User: What chemical problem does this site on the DUF982 domain-containing protein from the Rhizobium/Agrobacterium group pose for a nanobody?

Target: MATADVLWNIPVYVRLQNGAEKSFQSVHDTLDFLENEWPSPRGAYHDAAVISCRKALNRQTSPAVSKELFLAACLEAGLAVRNNMRPGSHHSSPTVHRGL

Starting nanobody: QVQLVESGGGLVQAGGSLRLSCAASGFTFSNGPMAWFRRAPGKEREFVAAIEWSSGRTYYADSVKGRFTISRDHAKNTVSLQMNSLRPEDTAVYYCAAFLLYTRDGGVTDPAVYWGQGTRVTVSA

Modelled complex:
């Protein structure tokens, strides 16, 4: 079911195998990447990231859970990741860990 | 219910070592992988390492690869993180996370993430 997009408070930056860095902050765009552009065989963390992104878009889980599972999926695929703001661009907010 | 309790944090000089432990209570980790995340002051939690509970396959963030080793002990329901060659930028509260994955015909169906309260690691120059 399509719903309104959800944004993470700080993007995840992923270095792809070709060396390009891609920024992910939109849960919708992240789900599209996982489903349609994933560069590696799908594993358990890939599958969990897909489910958590779908749940986050349906407001059934915290956006932070989807970000954390996406980070894990990227590491499973051997992709370098960082999830911190560049200096001088800053929006901090505590992650809410609701109802897992 | 499910609780994860981290221990082993403390103050250490750069170049030193610490070993963190994460113990489960009220639950067995047979369903899913375990991970360590960390949170430095003013930052979000970042991924450090993960281990698949059954296979023992490990994953590491680039910033810690070669210095940190994650391991698990099925009999004690624990996951550990051996941290060597510590640097001031490793200063953070370290959190254990349990990723509960259920599968059935057609794939993974209901992931959940459980967190401990954290253990503080301070690395002085």
């Amino acid at each position: 079911m399509a719903t309104a997009d959800v944004l993470w408070n700080i993007p995840v930056y992923v270095r792809l195998q070709n060396g390009a860095e891609k920024s992910f902050q939109s849960v919708h765009d992240t789900l599209d990447f996982l489903e349609n552009e994933w560069p590696s065989p799908r594993g358990a963390y890939h599958d969990a990231a897909v489910i958590s992104c779908r749940k986050a878009l349906n407001r059934q889980t915290s956006p932070a859970v989807s970000k954390e599972l996406f980070l894990a999926a990227c590491l499973e695929a051997g992709l370098a990741v960082r999830n911190n703001m560049r200096p001088g661009s800053h929006h901090s907010s505590p992650t809410v860990h609701r109802g897992l | 219910q499910v609780q994860l309790v981290e221990s082993g944090g403390g103050l250490v000089q750069a170049g030193g070592s610490l070993r963190l432990s994460c113990a489960a209570s009220g639950f067995t980790f047979s369903n899913g992988p375990m991970a360590w995340f960390r949170r430095a002051p003013g930052k979000e939690r970042e991924f450090v390492a993960a281990i698949e509970w059954s296979s023992g396959r490990t994953y590491y963030a680039d910033s810690v690869k070669g210095r940190f080793t994650i391991s698990r002990d099925h009999a004690k329901n624990t996951v550990s993180l051996q941290m060597n060659s510590l640097r001031p930028e490793d200063t953070a509260v370290y959190y254990c996370a349990a990723f509960l994955l259920y599968t059935r015909d057609g794939g993974v169906t209901d992931p959940a993430v459980y967190w401990g309260q954290g253990t503080r690691v301070t690395v002085s120059a």

Model: The site is largely helical and mixes nonpolar side chains with charged ones, so a binder has to cover greasy surface while leaving the charges with water or a partner. All structures and outcomes here are a model's predictions, plausible but untested by experiment. Numbering runs sequentially along each chain, without an antibody scheme.

User: Each round edits the parent sequence, meaning the best nanobody so far. What does Pro33 to Leu do in CDR1?

Model: It outperforms the start by a wide margin in silico and becomes the parent sequence. Proline rests against target Tyr45. Leucine keeps that contact, reaches target Ala72 and adds a backbone hydrogen bond to Tyr45, plausibly because replacing proline frees a backbone NH. Binder Phe99 also gains a backbone bond to that tyrosine.

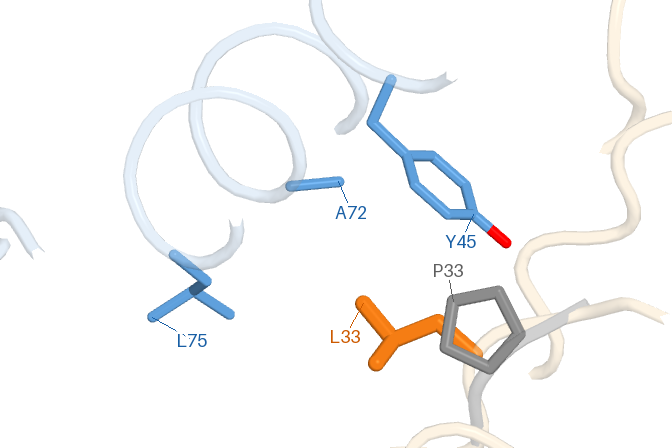
Pro33 to Leu near target Tyr45, Ala72 and Leu75, with the old side chain overlaid in gray, the new one orange and target residues blue. The close-ups each come from a single predicted structure, whose polar contacts are dashed; only those that persist from model to model count as bonds in the text.

User: What about Leu33 to Phe, with Tyr59 to Gln in CDR2 and Asp110 to Lys in CDR3?

Model: The combination is predicted to be harmful. The binder shifts, and Phe33 touches target Tyr45, Leu75 and Glu76 without the backbone bond. Gln59 still meets Leu75, but the charge reversal at 110 removes a salt bridge to target Lys55. Either loss could matter.

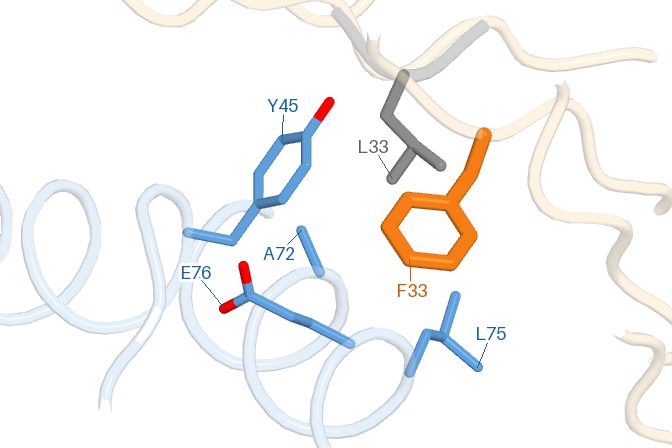
Leu33 to Phe beside target Tyr45, Ala72, Leu75 and Glu76.

User: And Asp110 to Tyr alone?

Model: This underperforms in silico. Tyrosine finds no lasting contact to replace the salt bridge with target Lys55, and the pose moves, suggesting that a negative charge belongs here.

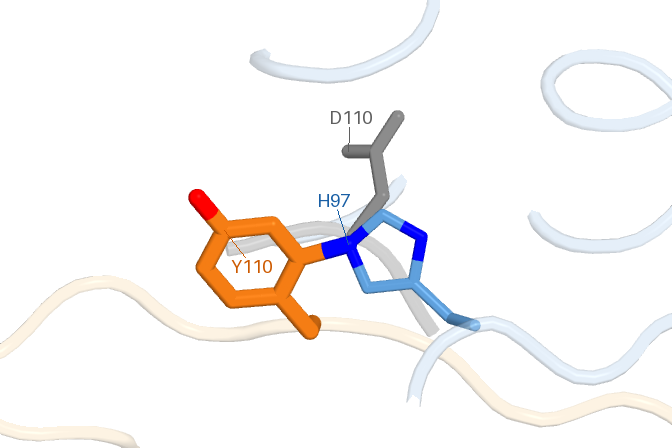
Asp110 to Tyr, overlaid in the new pose, with target His97.

User: How about Leu33 to Arg, with Leu101 to Val and Gly107 to Tyr in CDR3?

Model: They are predicted to be very harmful. In the parent sequence, Leu33 lies against target Tyr45 and Ala72, Leu101 meets target Ala44 and Tyr45, and Gly107 has no stable partner. The variant cannot be placed reliably, so a penalty for burying arginine's charge is only a guess.

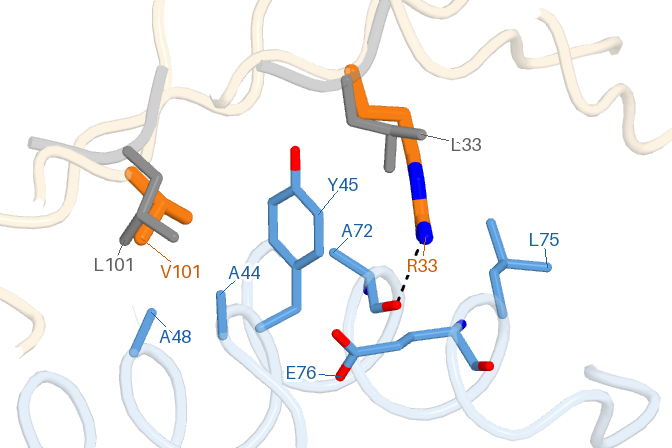
Leu33 to Arg and Leu101 to Val near target Ala44, Tyr45 and Ala72.

User: Within CDR3, what of Phe99 to Asn, Asp110 to Trp and Val113 to Phe?

Model: That set underperforms badly in silico, with no dependable binding geometry. It replaces the residues that meet target Tyr45, Glu68, Lys55 and Leu69, altering packing and charge pairing together, so no single edit can be blamed.

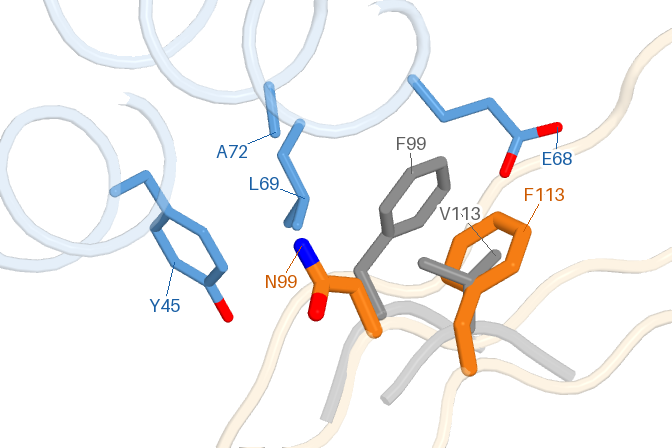
Phe99 to Asn and Val113 to Phe, laid onto the earlier pose by target Tyr45, Glu68, Leu69 and Ala72.

User: What does Gly32 to Tyr do in CDR1?

Model: It is predicted to be helpful and is carried forward. Both residues only graze target Tyr45, but binder Phe99 now packs against that ring. The benefit may be indirect, with the aromatic side chain steadying the nearby loops.

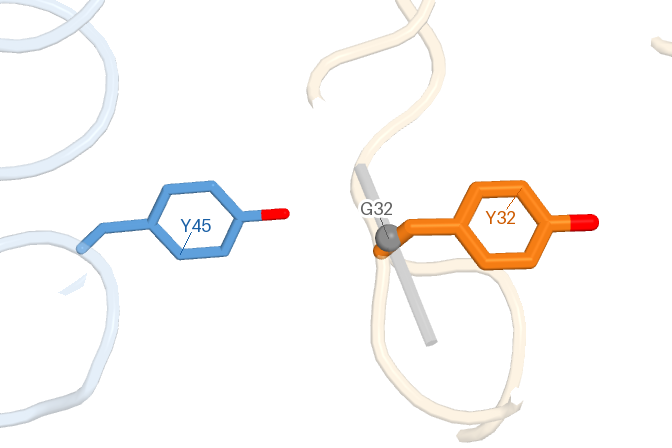
Gly32 to Tyr beside target Tyr45.

User: And Tyr59 to Ser, with Thr109 to Asn and Pro111 to Asn in CDR3?

Model: In silico, this greatly underperforms the parent sequence. Tyr59 normally covers target Leu75, Thr109 brushes target Ile51 and Lys55, and Pro111 sits among target Ala48, Ile51 and Leu69. Small polar replacements probably suit these mostly greasy partners poorly, though the new pose is too uncertain to tell.

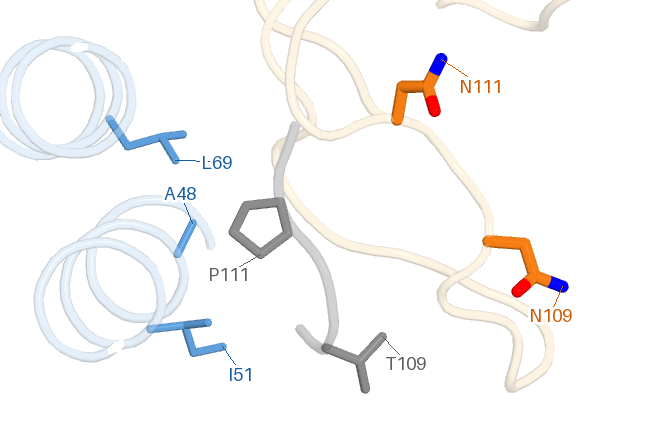
Pro111 to Asn and Thr109 to Asn, laid onto the earlier pose by target Ala48, Ile51 and Leu69.

User: What happens with Tyr59 to Met, Leu101 to Ile and, also in CDR3, Val108 to Lys?

Model: The predicted effect is very harmful. Met59 retains target Leu75, but Ile101 loses target Ala48, and Lys108 gives up valine's contacts with target Ala44, Asp47, Ala48 and Ile51. Framework hydrogen bonds to target Asn9 and Asn83 also disappear. Lysine may prefer water to this helix face, but the round does not isolate it.

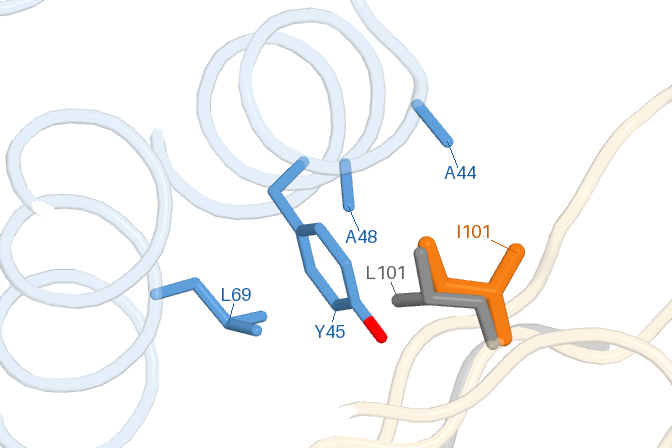
Leu101 to Ile among target Ala44, Tyr45, Ala48 and Leu69.

User: How do Leu33 to Ile, Tyr59 to Phe and Gly107 to Arg fare?

Model: Together they outperform the parent sequence in silico, and all are kept. Ile33 preserves the packing and backbone bond with target Tyr45 but leaves Ala72, Phe59 stays on target Leu75, and Arg107, like glycine, has no consistent partner. Binder Arg57 gains a hydrogen bond to the backbone of target Glu76, while binder Arg45 loses its salt bridge to target Glu68. Which edit helps is unclear.

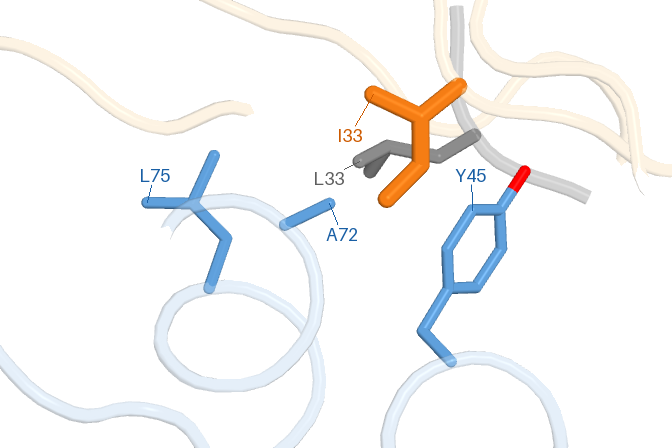
Leu33 to Ile near target Tyr45, Ala72 and Leu75.

User: What about Ile33 to Met, Phe59 to Ile and Phe99 to Asn?

Model: This round is predicted to be severely harmful, and it yields no trustworthy pose. Besides changing Ile33 beside target Tyr45, it removes the rings that cover target Leu75, Tyr45, Glu68 and Ala72. Lost nonpolar packing is a plausible cause.

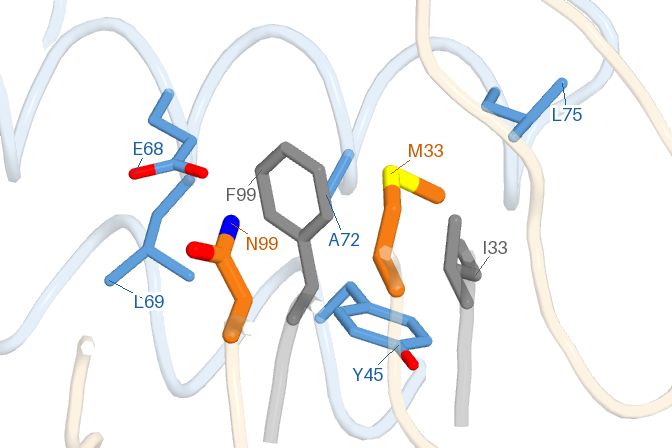
Phe99 to Asn and Ile33 to Met near target Tyr45, Glu68, Ala72 and Leu75.

User: And Leu101 to Phe by itself?

Model: It underperforms in silico. The ring keeps target Ala44 and Tyr45 but loses Ala48, and polar links to target Asn9, Asn83 and Lys55 vanish elsewhere. Leucine's shape seems to fit this helix better.

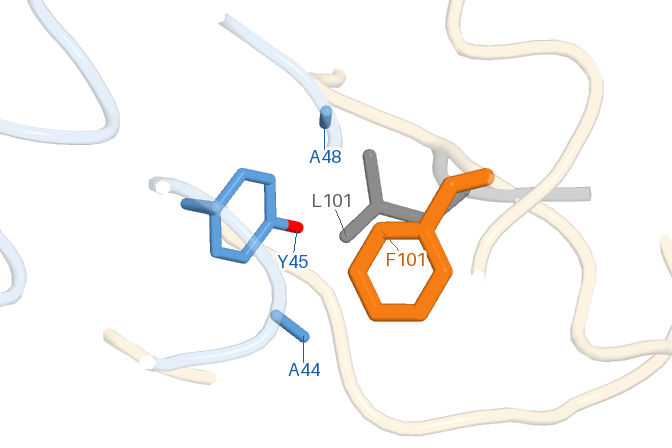
Leu101 to Phe against target Ala44, Tyr45 and Ala48.

User: What does Phe99 to Ile do?

Model: The edit is predicted to be harmful. Isoleucine still touches target Tyr45 but lacks the backbone bond, and it trades target Glu68 and Ala72 for Leu69, which binder Val113 loses. A shorter, branched chain apparently cannot span the same surface.

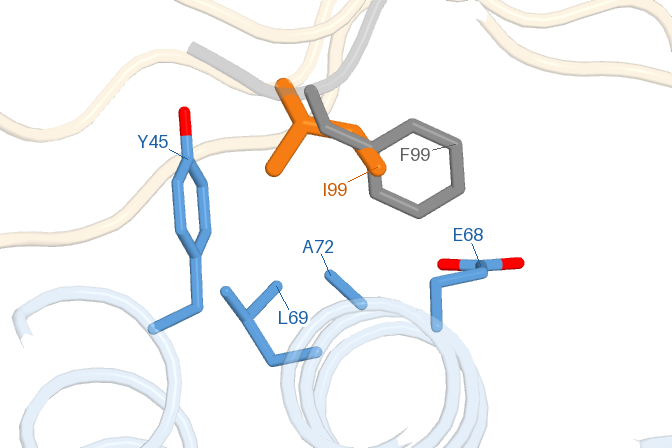
Phe99 to Ile among target Tyr45, Glu68, Leu69 and Ala72.

User: And Phe99 to His?

Model: Histidine underperforms by a large margin in silico. It keeps phenylalanine's contacts, and little changes elsewhere, so the contacts do not explain the drop. Burying a more polar ring may be costly.

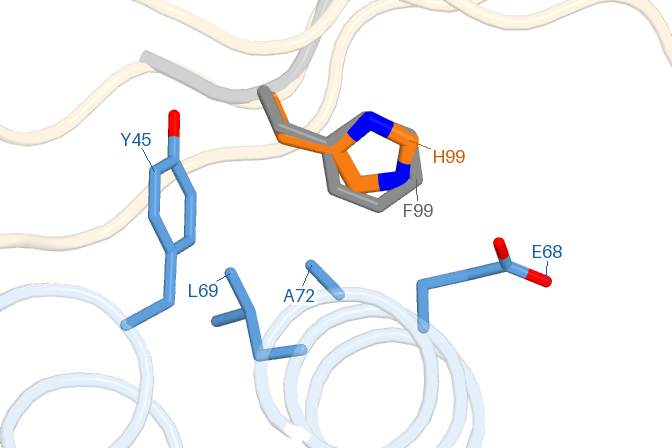
Phe99 to His among target Tyr45, Glu68, Leu69 and Ala72.

User: How about Tyr32 to Ala, Ile33 to Met and Val113 to Met?

Model: Together they are predicted to be harmful. Positions 32 and 33 keep their contacts, while Met113 holds target Glu68 but loses Leu69. Binder Phe99 also parts from target Tyr45, which fits a supporting role for Tyr32 without proving it.

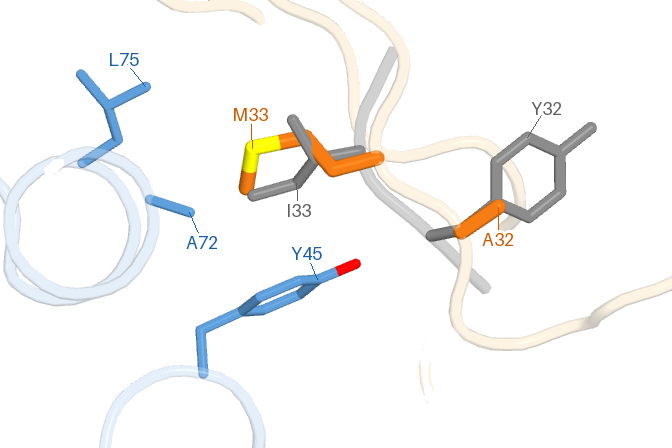
Ile33 to Met and Tyr32 to Ala near target Tyr45, Ala72 and Leu75.

User: What comes of Val108 to Trp?

Model: It underperforms heavily in silico. Valine nestles against target Ala44, Ala48 and Ile51, whereas tryptophan reaches only Ala44. The binder shifts and loses framework contacts with target Ile10 and Asn83, suggesting that the ring is too bulky.

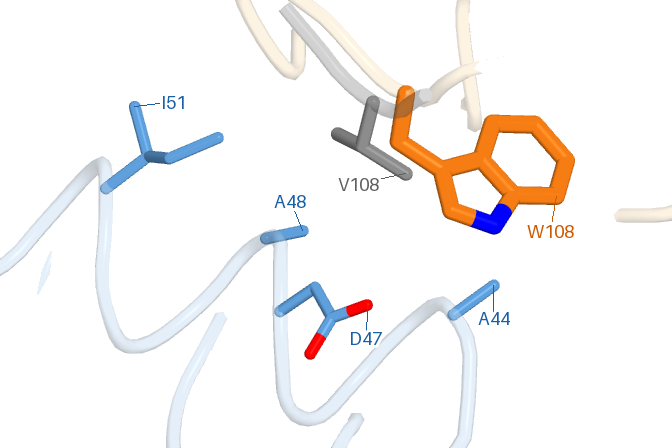
Val108 to Trp beside target Ala44, Asp47, Ala48 and Ile51.

User: And Tyr32 to Met?

Model: Methionine is predicted to be harmful. Like tyrosine, it only skims target Tyr45, but binder Leu101 slips off target Ala48. A flexible chain may brace the loops less well than a ring.

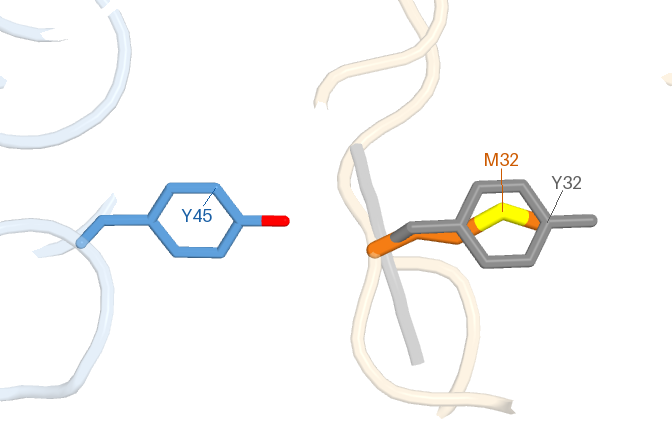
Tyr32 to Met beside target Tyr45.

User: What if Phe59 goes back to Tyr?

Model: That is predicted to be harmless, with no real gain, so Phe59 stays. Either ring lies on target Leu75, and the hydroxyl appears unimportant.

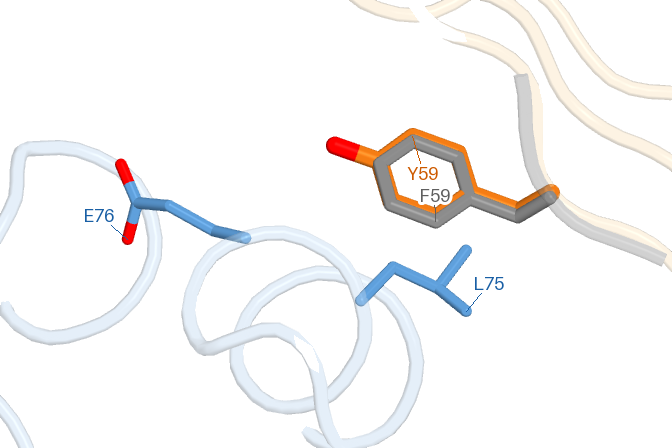
Phe59 to Tyr near target Leu75 and Glu76.

User: And Tyr32 to Phe?

Model: It performs on a par with the parent sequence in silico, and Tyr32 is retained. Both make only glancing contact with target Tyr45. Given the glycine and methionine results, the ring is probably what counts.

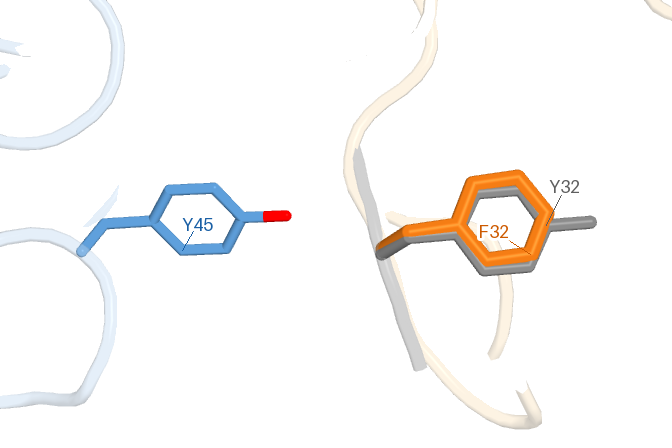
Tyr32 to Phe beside target Tyr45.

User: What does Pro111 to Ile do?

Model: It is predicted to be highly harmful. Isoleucine keeps target Ala48 and Ile51 but exchanges Leu69 for Ser52 and Lys55. The pose changes, and binder Ile33 loses its backbone bond to target Tyr45. Proline's compact, rigid ring may set the shape of CDR3.

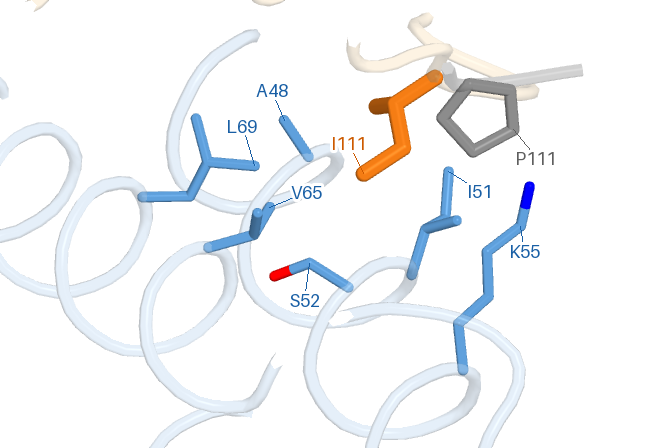
Pro111 to Ile, overlaid in the new pose, near target Ala48, Ile51, Ser52, Lys55 and Leu69.

User: Which design comes out best, and what does this target want?

Model: The best carries Tyr32, Ile33, Phe59 and Arg107, and it far outperforms the start in silico.

Its sequence is: QVQLVESGGGLVQAGGSLRLSCAASGFTFSNYIMAWFRRAPGKEREFVAAIEWSSGRTFYADSVKGRFTISRDHAKNTVSLQMNSLRPEDTAVYYCAAFLLYTRDGRVTDPAVYWGQGTRVTVSA

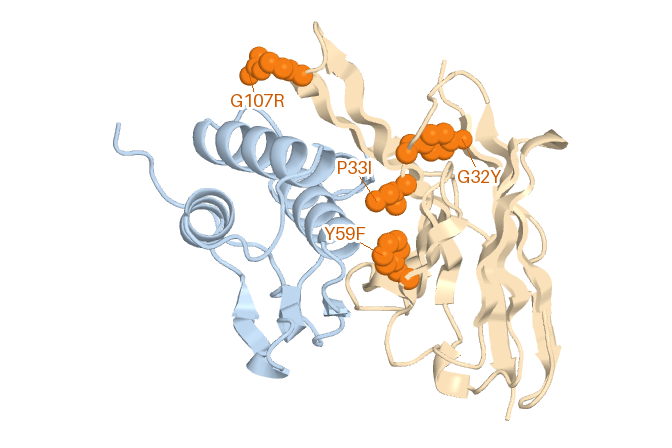
The whole final complex, with the target pale blue, the binder pale orange and side chains that differ from the start as orange spheres.

The predictions favor closely fitted nonpolar side chains over the target's helices. Around target Tyr45, they favor Ile or Leu at binder position 33 and Phe at 99, each making a backbone hydrogen bond, with an aromatic ring at 32. Binder Leu101, Val108 and Pro111 cover the face bearing target Ala44, Ala48 and Ile51, and either Phe or Tyr at 59 suits target Leu75.

Polar pairs complete the modelled interface: binder Asp110 with target Lys55, and binder Asp62 with target Arg15. The unedited framework also offers hydrogen bonds to target Asn9 and Asn83, and packing from Phe37, Phe47 and Trp115.

The predictions disfavor proline at 33, a polar ring or shorter chain at 99, extra bulk at 101 or 108, and the loss of Asp110 or Pro111. Shape appears to matter alongside greasiness, since even nonpolar replacements often underperform in silico.